Researcher: The target is acylphosphatase, with this sequence: MGFENEKVISVRILVTGRVQGVGFRYFIKQTAAQHSVNGWVRNRDDGRVEIAAEGTRQQVDAFIQKVRRGTFFARVKAMDIQMHQPQNYIGFEIKATM

The starting antibody Fv is: VH: EVQLQQSGPVLVKPGASVKISCKASGYTFTDYYMHWVRQSNGKSLEWIGRILPLNGKTSYKHNFKDKASLTVDKSSSTAYMELHSLTSEDSAVYYCARGGLGYWGQGTTLTVSS VL: QAVVTQESALTTSPGETVTLTCRSSTGAVAKVHSLNWVQEKPDHLFTGLIAGKYYRFPGVPARFSGSLIGDKAALTITGAQTEDEAIYFCALEGSSQWVFGGGTKLTVL

Predicted starting complex, target first:
Amino acid sequence: MGFENEKVISVRILVTGRVQGVGFRYFIKQTAAQHSVNGWVRNRDDGRVEIAAEGTRQQVDAFIQKVRRGTFFARVKAMDIQMHQPQNYIGFEIKATM
Amino acid sequence: EVQLQQSGPVLVKPGASVKISCKASGYTFTDYYMHWVRQSNGKSLEWIGRILPLNGKTSYKHNFKDKASLTVDKSSSTAYMELHSLTSEDSAVYYCARGGLGYWGQGTTLTVSS
Amino acid sequence: QAVVTQESALTTSPGETVTLTCRSSTGAVAKVHSLNWVQEKPDHLFTGLIAGKYYRFPGVPARFSGSLIGDKAALTITGAQTEDEAIYFCALEGSSQWVFGGGTKLTVL
Repeated sequence: MGFENEKVISVRILVTGRVQGVGFRYFIKQTAAQHSVNGWVRNRDDGRVEIAAEGTRQQVDAFIQKVRRGTFFARVKAMDIQMHQPQNYIGFEIKATM
Repeated sequence: EVQLQQSGPVLVKPGASVKISCKASGYTFTDYYMHWVRQSNGKSLEWIGRILPLNGKTSYKHNFKDKASLTVDKSSSTAYMELHSLTSEDSAVYYCARGGLGYWGQGTTLTVSS
Repeated sequence: QAVVTQESALTTSPGETVTLTCRSSTGAVAKVHSLNWVQEKPDHLFTGLIAGKYYRFPGVPARFSGSLIGDKAALTITGAQTEDEAIYFCALEGSSQWVFGGGTKLTVL
């Protein structure tokens, strides 16, 4: 995917840190709404949080920056970000743990 | 799968013009810029310019504005670069690359020799 | 005219973490519109690794990551492998024009 125009980008993010059991998925859902990002978030069995995020480059960049800062209780140590094909998600949901 | 297939090597004399092609497949041609880049001396890369196939809009590095002309043919999903008034300093390998620079053509060797 | 500076050469060993950097003469890399990392392997094989400073292309191994360190961009290879021996270029976009760095030759011994 190119980052040279204002087309929709789609990314998959794996977040490592103190990120489960601390209200982080709810924070991510609210942050996605604030930045007009569609997709989903879920806990993983390995302790990471997985996010699918879709929007313009500017929207996704801003979303990622806010998520990286975390919250008082959620501390992000690392984010692994990979590009994916657009899925045309509508809204942003919390999905079951996997 | 994304592929960019370039035309074959070219040997020309100084003063000539050449047209190098880059045929795209495996994606929607009009959705991405096509960049042109050359590699001289086996190391350094120089950005020449880019074209958006959707509307034909171009941007050029200022030192290539009079050297290169970029066009596209949307019906054949092919980008073209015409190089003018060639000198031996233009001898290089020329590449097309899709916007984002993720996918590159195989290169076209241009040799300008008296 | 921006000048993009990269280390000319770096050496690492299999399994080690190595970080390549990219600096712009015009200021902090965080301010550029786009910054990409590209790998050149033997026989002029060019492949994009990272676009937009952070975003890894599909099919690129997870050991490659993009980040910012101070005013520079960084490409980190976590657990380098022998096949990572290559030349790595950064490219930045400013004012609808792109500039490539001189490239870093990475040797894995």

Where do they meet?

Modeller: Numbering is sequential along each chain; HC and LC mark antibody residues, and unmarked ones are the target's. HC loops meet the N-terminal stretch around E4, while LC CDR2 covers a helix-and-strand surface including V11, D61, I64, I81 and M83. Every structure and outcome here is a computed prediction, not a measurement.

Researcher: Which way do LC H33N and LC F57L push binding?

Modeller: Upward, in the prediction, so this becomes the parent sequence. LC N33 keeps the backbone hydrogen bond to R57, while the smaller LC L57 only grazes M83. HC Y32 gains a hydrogen bond to M1's backbone, and HC H35 stops packing against E4. These contacts don't clearly explain the gain.

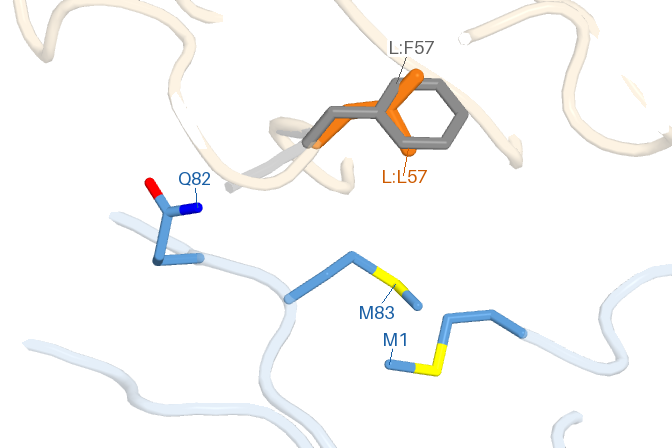
LC F57L near Q82 and M83, with the old side chain gray, the new orange and target residues blue. Throughout, dashed lines are the polar contacts of just the one model drawn; the description keeps to bonds found in a majority of the models.

Researcher: What's the effect of LC Y55R with LC L57Y?

Modeller: Negative, computationally, so the parent stays. LC Y55 lay among hydrophobic side chains, including V11, I64 and M83, and hydrogen-bonded to D61. In a different pose, the arginine meets F3 and N5, and LC Y57 meets F3 and E6. Leaving that hydrophobic patch probably costs binding.

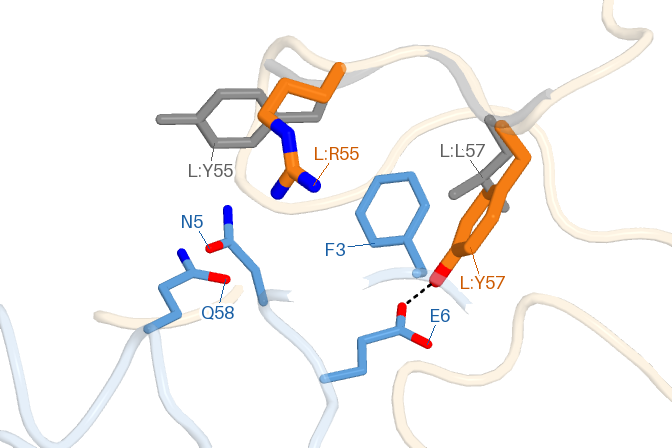
LC Y55R and LC L57Y near F3, N5 and E6, with the old binder overlaid on the new pose.

Researcher: Does a candidate with HC L52K and LC Y55R gain or lose affinity?

Modeller: It loses a great deal of predicted affinity and is dropped. HC L52 only brushed N5, but LC Y55 covered the hydrophobic patch. No reliable pose emerges to show where either replacement goes.

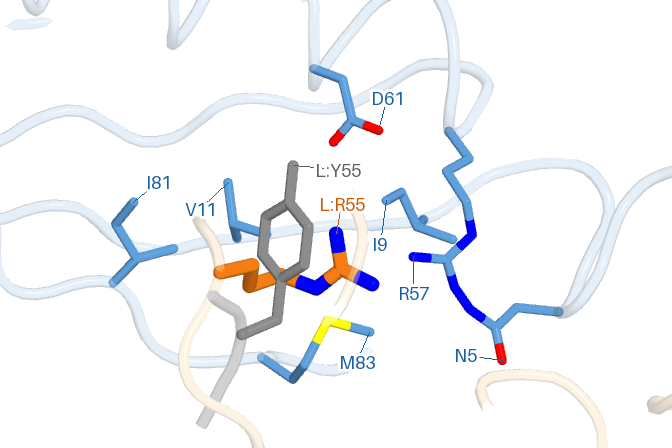
LC Y55R with V11, D61, I81 and M83.

Researcher: Does the antibody attach better after HC Y32F and HC Y33T?

Modeller: No, its modelled attachment is far weaker, with no dependable pose. In CDR1, phenylalanine lacks the hydroxyl that could bond to M1, and threonine lacks the ring that lay against E4. Either loss might matter.

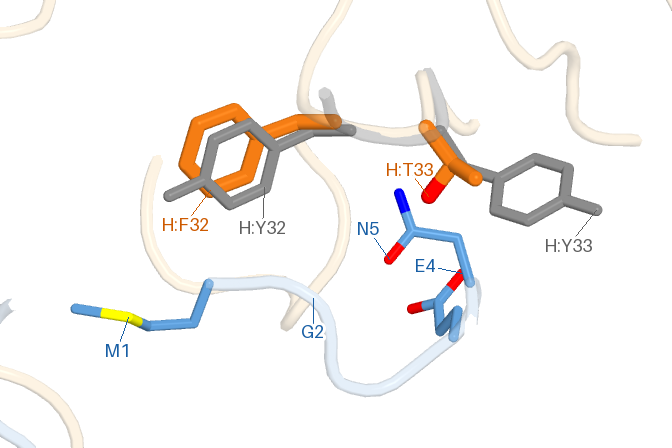
HC Y32F and HC Y33T near M1 and E4, overlaid on the parent's pose.

Researcher: Are HC L52K, LC Y55R and LC L57Y beneficial together?

Modeller: Yes, they are predicted to help, and all carry forward. The pose shifts: HC K52 packs against F3, LC Y57 against M83, and LC R55 against the hydrophobic patch, forming a salt bridge with D61. HC Y32 trades M1 for K7. Arginine's long stem and charged tip seem to suit this patch, but only in context, since both pairs containing it fare worse.

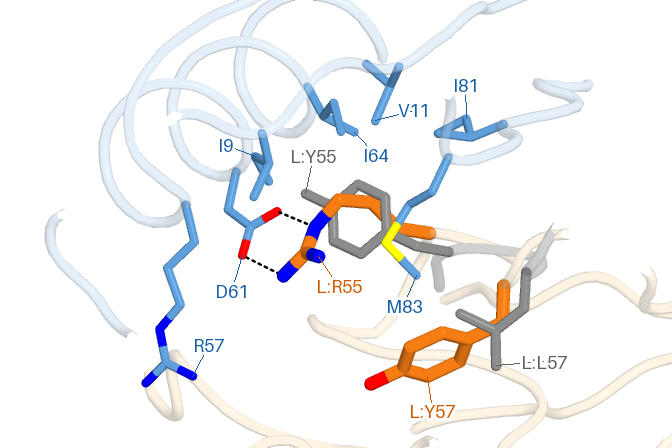
LC Y55R and LC L57Y with V11, D61, I64 and M83.

Researcher: Where do HC Y33F and LC R55G send binding?

Modeller: Steeply downward in the model, with no trustworthy pose. Phenylalanine keeps the ring that met F3 and E4, whereas glycine removes both the patch packing and the D61 salt bridge. That looks costlier, though the swaps aren't separated.

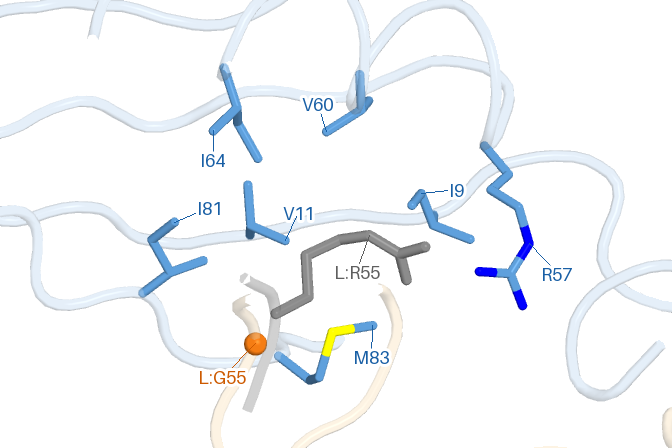
LC R55G with I9, V11, I64 and M83.

Researcher: What's the effect of LC Y54K plus LC R55Y?

Modeller: Strongly negative, as predicted, and the pose is uncertain. LC Y54 lay against I64, R68 and I81 and hydrogen-bonded to R68, which might repel a lysine. Tyrosine at LC 55 cannot keep the salt bridge either.

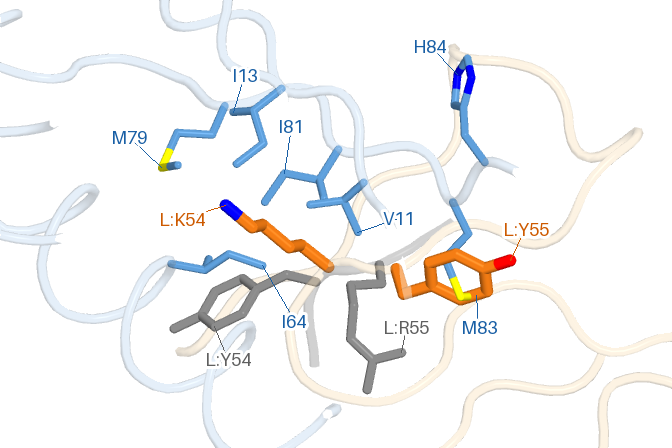
LC R55Y and LC Y54K near V11, I64 and I81, overlaid on the parent's pose.

Researcher: Do HC Y32F, LC G52K and LC Y54Q add affinity or cost it?

Modeller: Computed affinity falls sharply, and no convincing pose remains. HC Y32 rested on E4 and K7 and loses its hydroxyl. Lysine adds bulk where LC G52 skimmed D61, and glutamine removes LC Y54's ring. Crowding or lost packing could be responsible.

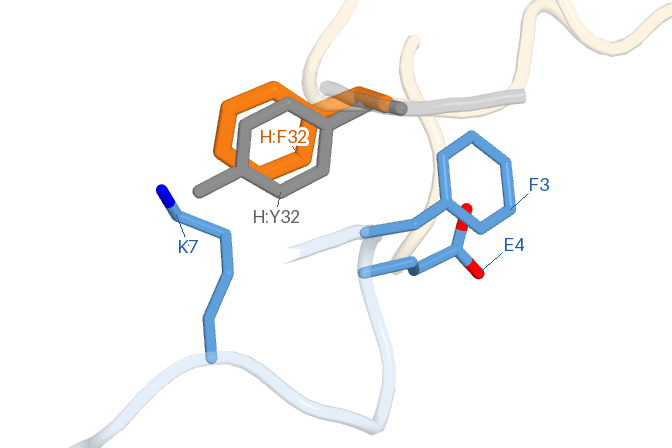
HC Y32F near E4 and K7, overlaid on the parent's pose.

Researcher: Is attachment better with HC D31Y and HC G99N?

Modeller: No, it is predicted to be much poorer, without a settled pose. Tyrosine cannot replace HC D31's salt bridge to K7, and asparagine may crowd the spot where HC G99 just reached E4.

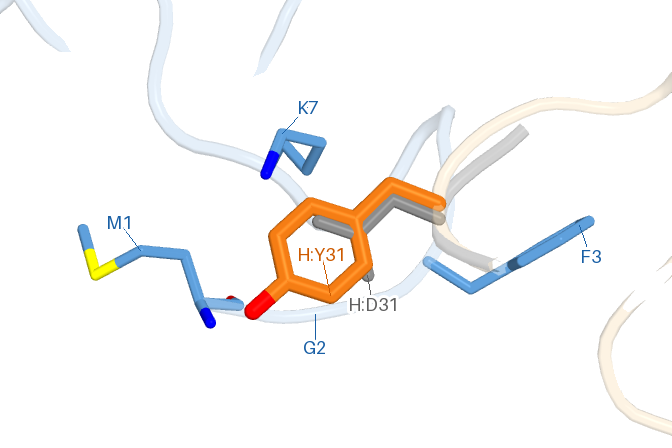
HC D31Y near F3 and K7, overlaid on the parent's pose.

Researcher: Can HC L54K with HC G100E be called beneficial?

Modeller: Yes, by prediction, making this the parent sequence. HC 54 has no lasting contact either way. In CDR3, HC G100 only grazed E4, whereas glutamate packs against R57 and forms a salt bridge. That pairing plausibly helps, although LC E93 loses its own bridge to R57 and LC R55 leaves I81.

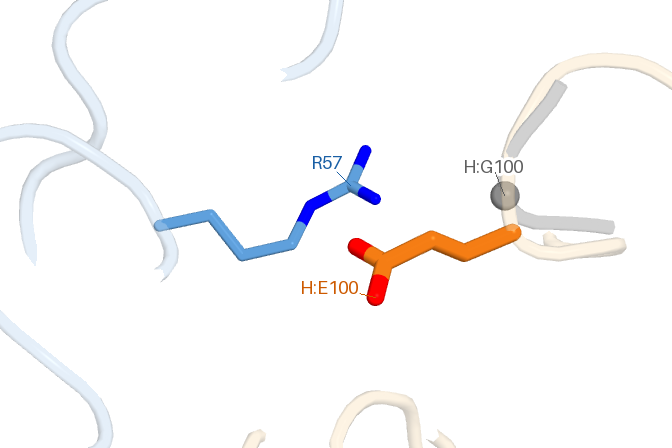
HC G100E with R57.

Researcher: In which direction do HC P53T and LC N33H move binding?

Modeller: Nowhere; predicted binding stays about level, and the parent stands. HC 53 skims F3 before and after, and LC 33 has no steady partner. HC K54 now packs against F3, without evident benefit.

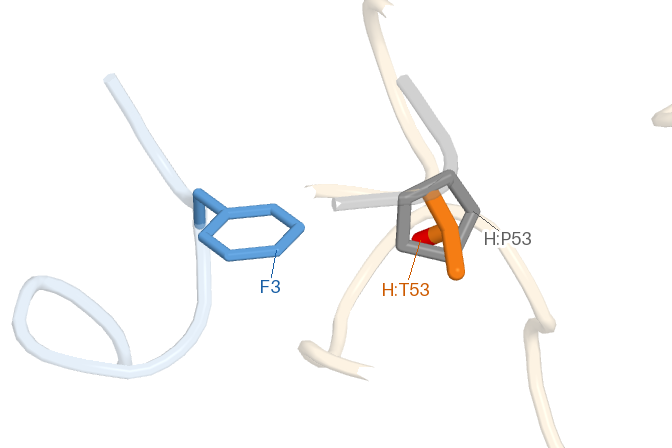
HC P53T beside F3.

Researcher: And the effect of HC P53T with HC G102M?

Modeller: Positive, in the model, and both are kept. HC T53 still only brushes F3, and HC 102 makes no steady contact. Elsewhere, HC K54 meets F3, LC R55 packs against D61, and LC R56 gains a backbone hydrogen bond to Q82. Any benefit seems indirect, perhaps through loop shape.

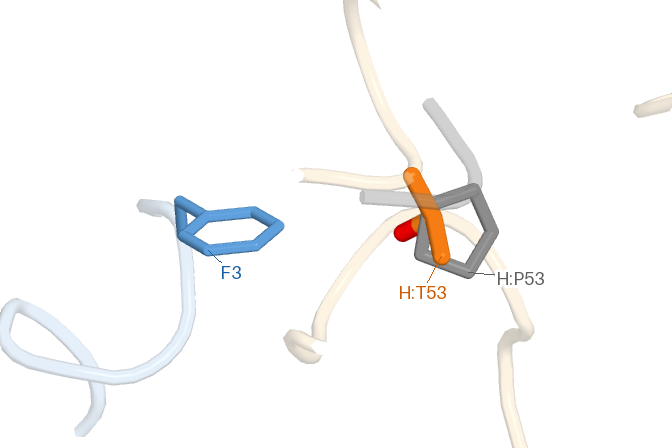
HC P53T with F3.

Researcher: Is affinity gained or lost with HC K52L, HC T53P and LC R55Y?

Modeller: Much predicted affinity is lost, so the parent stays. The pose shifts, and HC 52 and HC 53 leave F3. LC Y55 covers the patch but offers D61 a hydrogen bond instead of a salt bridge, while HC Y32 returns from E4 and K7 to M1. These reversions appear to undo a cooperative arrangement.

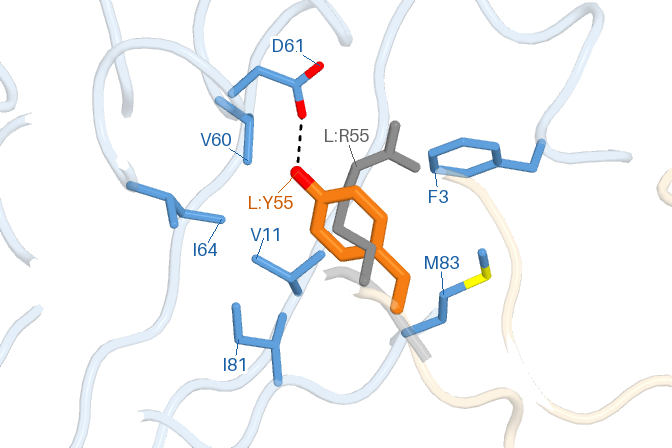
LC R55Y with F3, V11, D61 and M83.

Researcher: Does it hold on better after HC G99T and HC E100V?

Modeller: No, far less well in the prediction, with no credible pose. Valine cannot form HC E100's salt bridge to R57, and threonine, like asparagine earlier, may be too large for HC G99's place near E4.

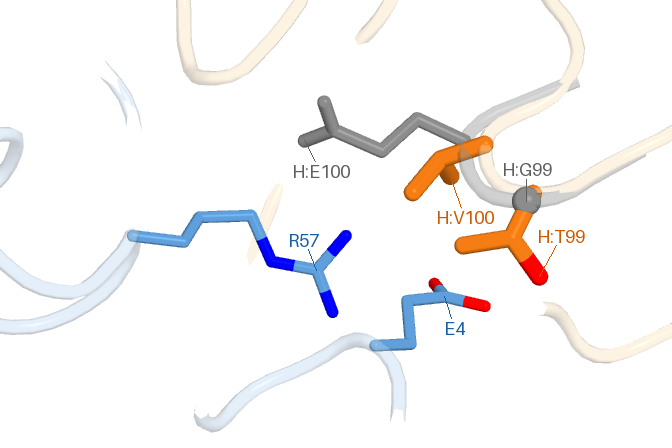
HC E100V and HC G99T near E4 and R57, overlaid on the parent's pose.

Researcher: Do HC D31L, HC Y32E and HC T53L benefit engagement?

Modeller: No, they are predicted to be very detrimental. HC L31 loses the bonds to E4 and K7, and HC E32 abandons those residues for a salt bridge with R57. HC L53, HC Y33 and HC K52 lose touch with F3. The new bridge apparently cannot repay the lost N-terminal grip.

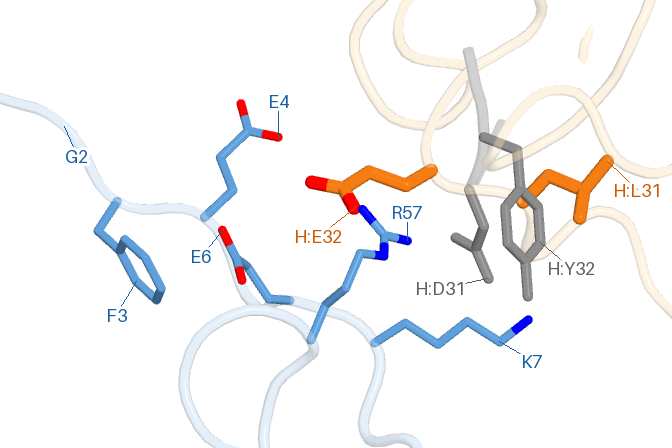
HC D31L and HC Y32E with E4, K7 and R57.

Researcher: Which candidate is best overall?

Modeller: The one made by adding HC P53T and HC G102M, which also carries HC L52K, HC L54K, HC G100E, LC H33N, LC Y55R and tyrosine at LC 57. It has a confident modelled interface and far better predicted binding than the start: VH: EVQLQQSGPVLVKPGASVKISCKASGYTFTDYYMHWVRQSNGKSLEWIGRIKTKNGKTSYKHNFKDKASLTVDKSSSTAYMELHSLTSEDSAVYYCARGELMYWGQGTTLTVSS VL: QAVVTQESALTTSPGETVTLTCRSSTGAVAKVNSLNWVQEKPDHLFTGLIAGKYRRYPGVPARFSGSLIGDKAALTITGAQTEDEAIYFCALEGSSQWVFGGGTKLTVL

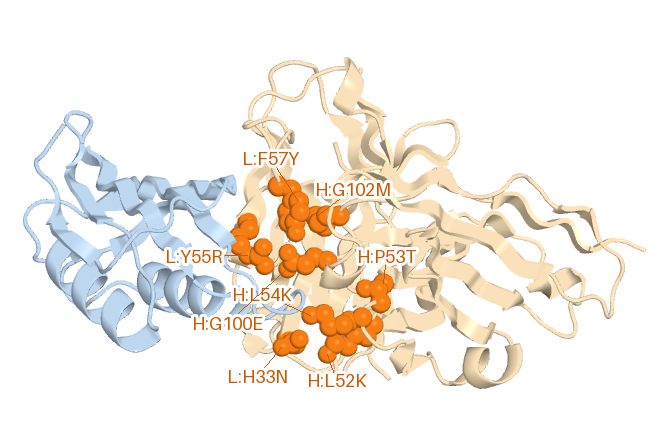
The final complex, target pale blue and binder pale orange, with side chains that differ from the start as orange spheres.

Researcher: What does this target want from a binder?

Modeller: The predictions favor arginine at LC 55, lying across the hydrophobic patch and pairing with D61, provided lysine at HC 52 and tyrosine at LC 57 accompany it. Nearby, LC Y54 covers I64 and R68, while LC R56 pairs with D80 and bonds to the backbone of I81 and M83. Acidic side chains at HC 31 and HC 100 suit K7 and R57. Tyrosines at HC 32 and HC 33, with lysines at HC 52 and HC 54, hold the stretch from F3 to K7.

They disfavor removing those rings or acidic groups, or enlarging HC G99 or LC G52. That evidence comes from combined swaps, so each position's share remains uncertain.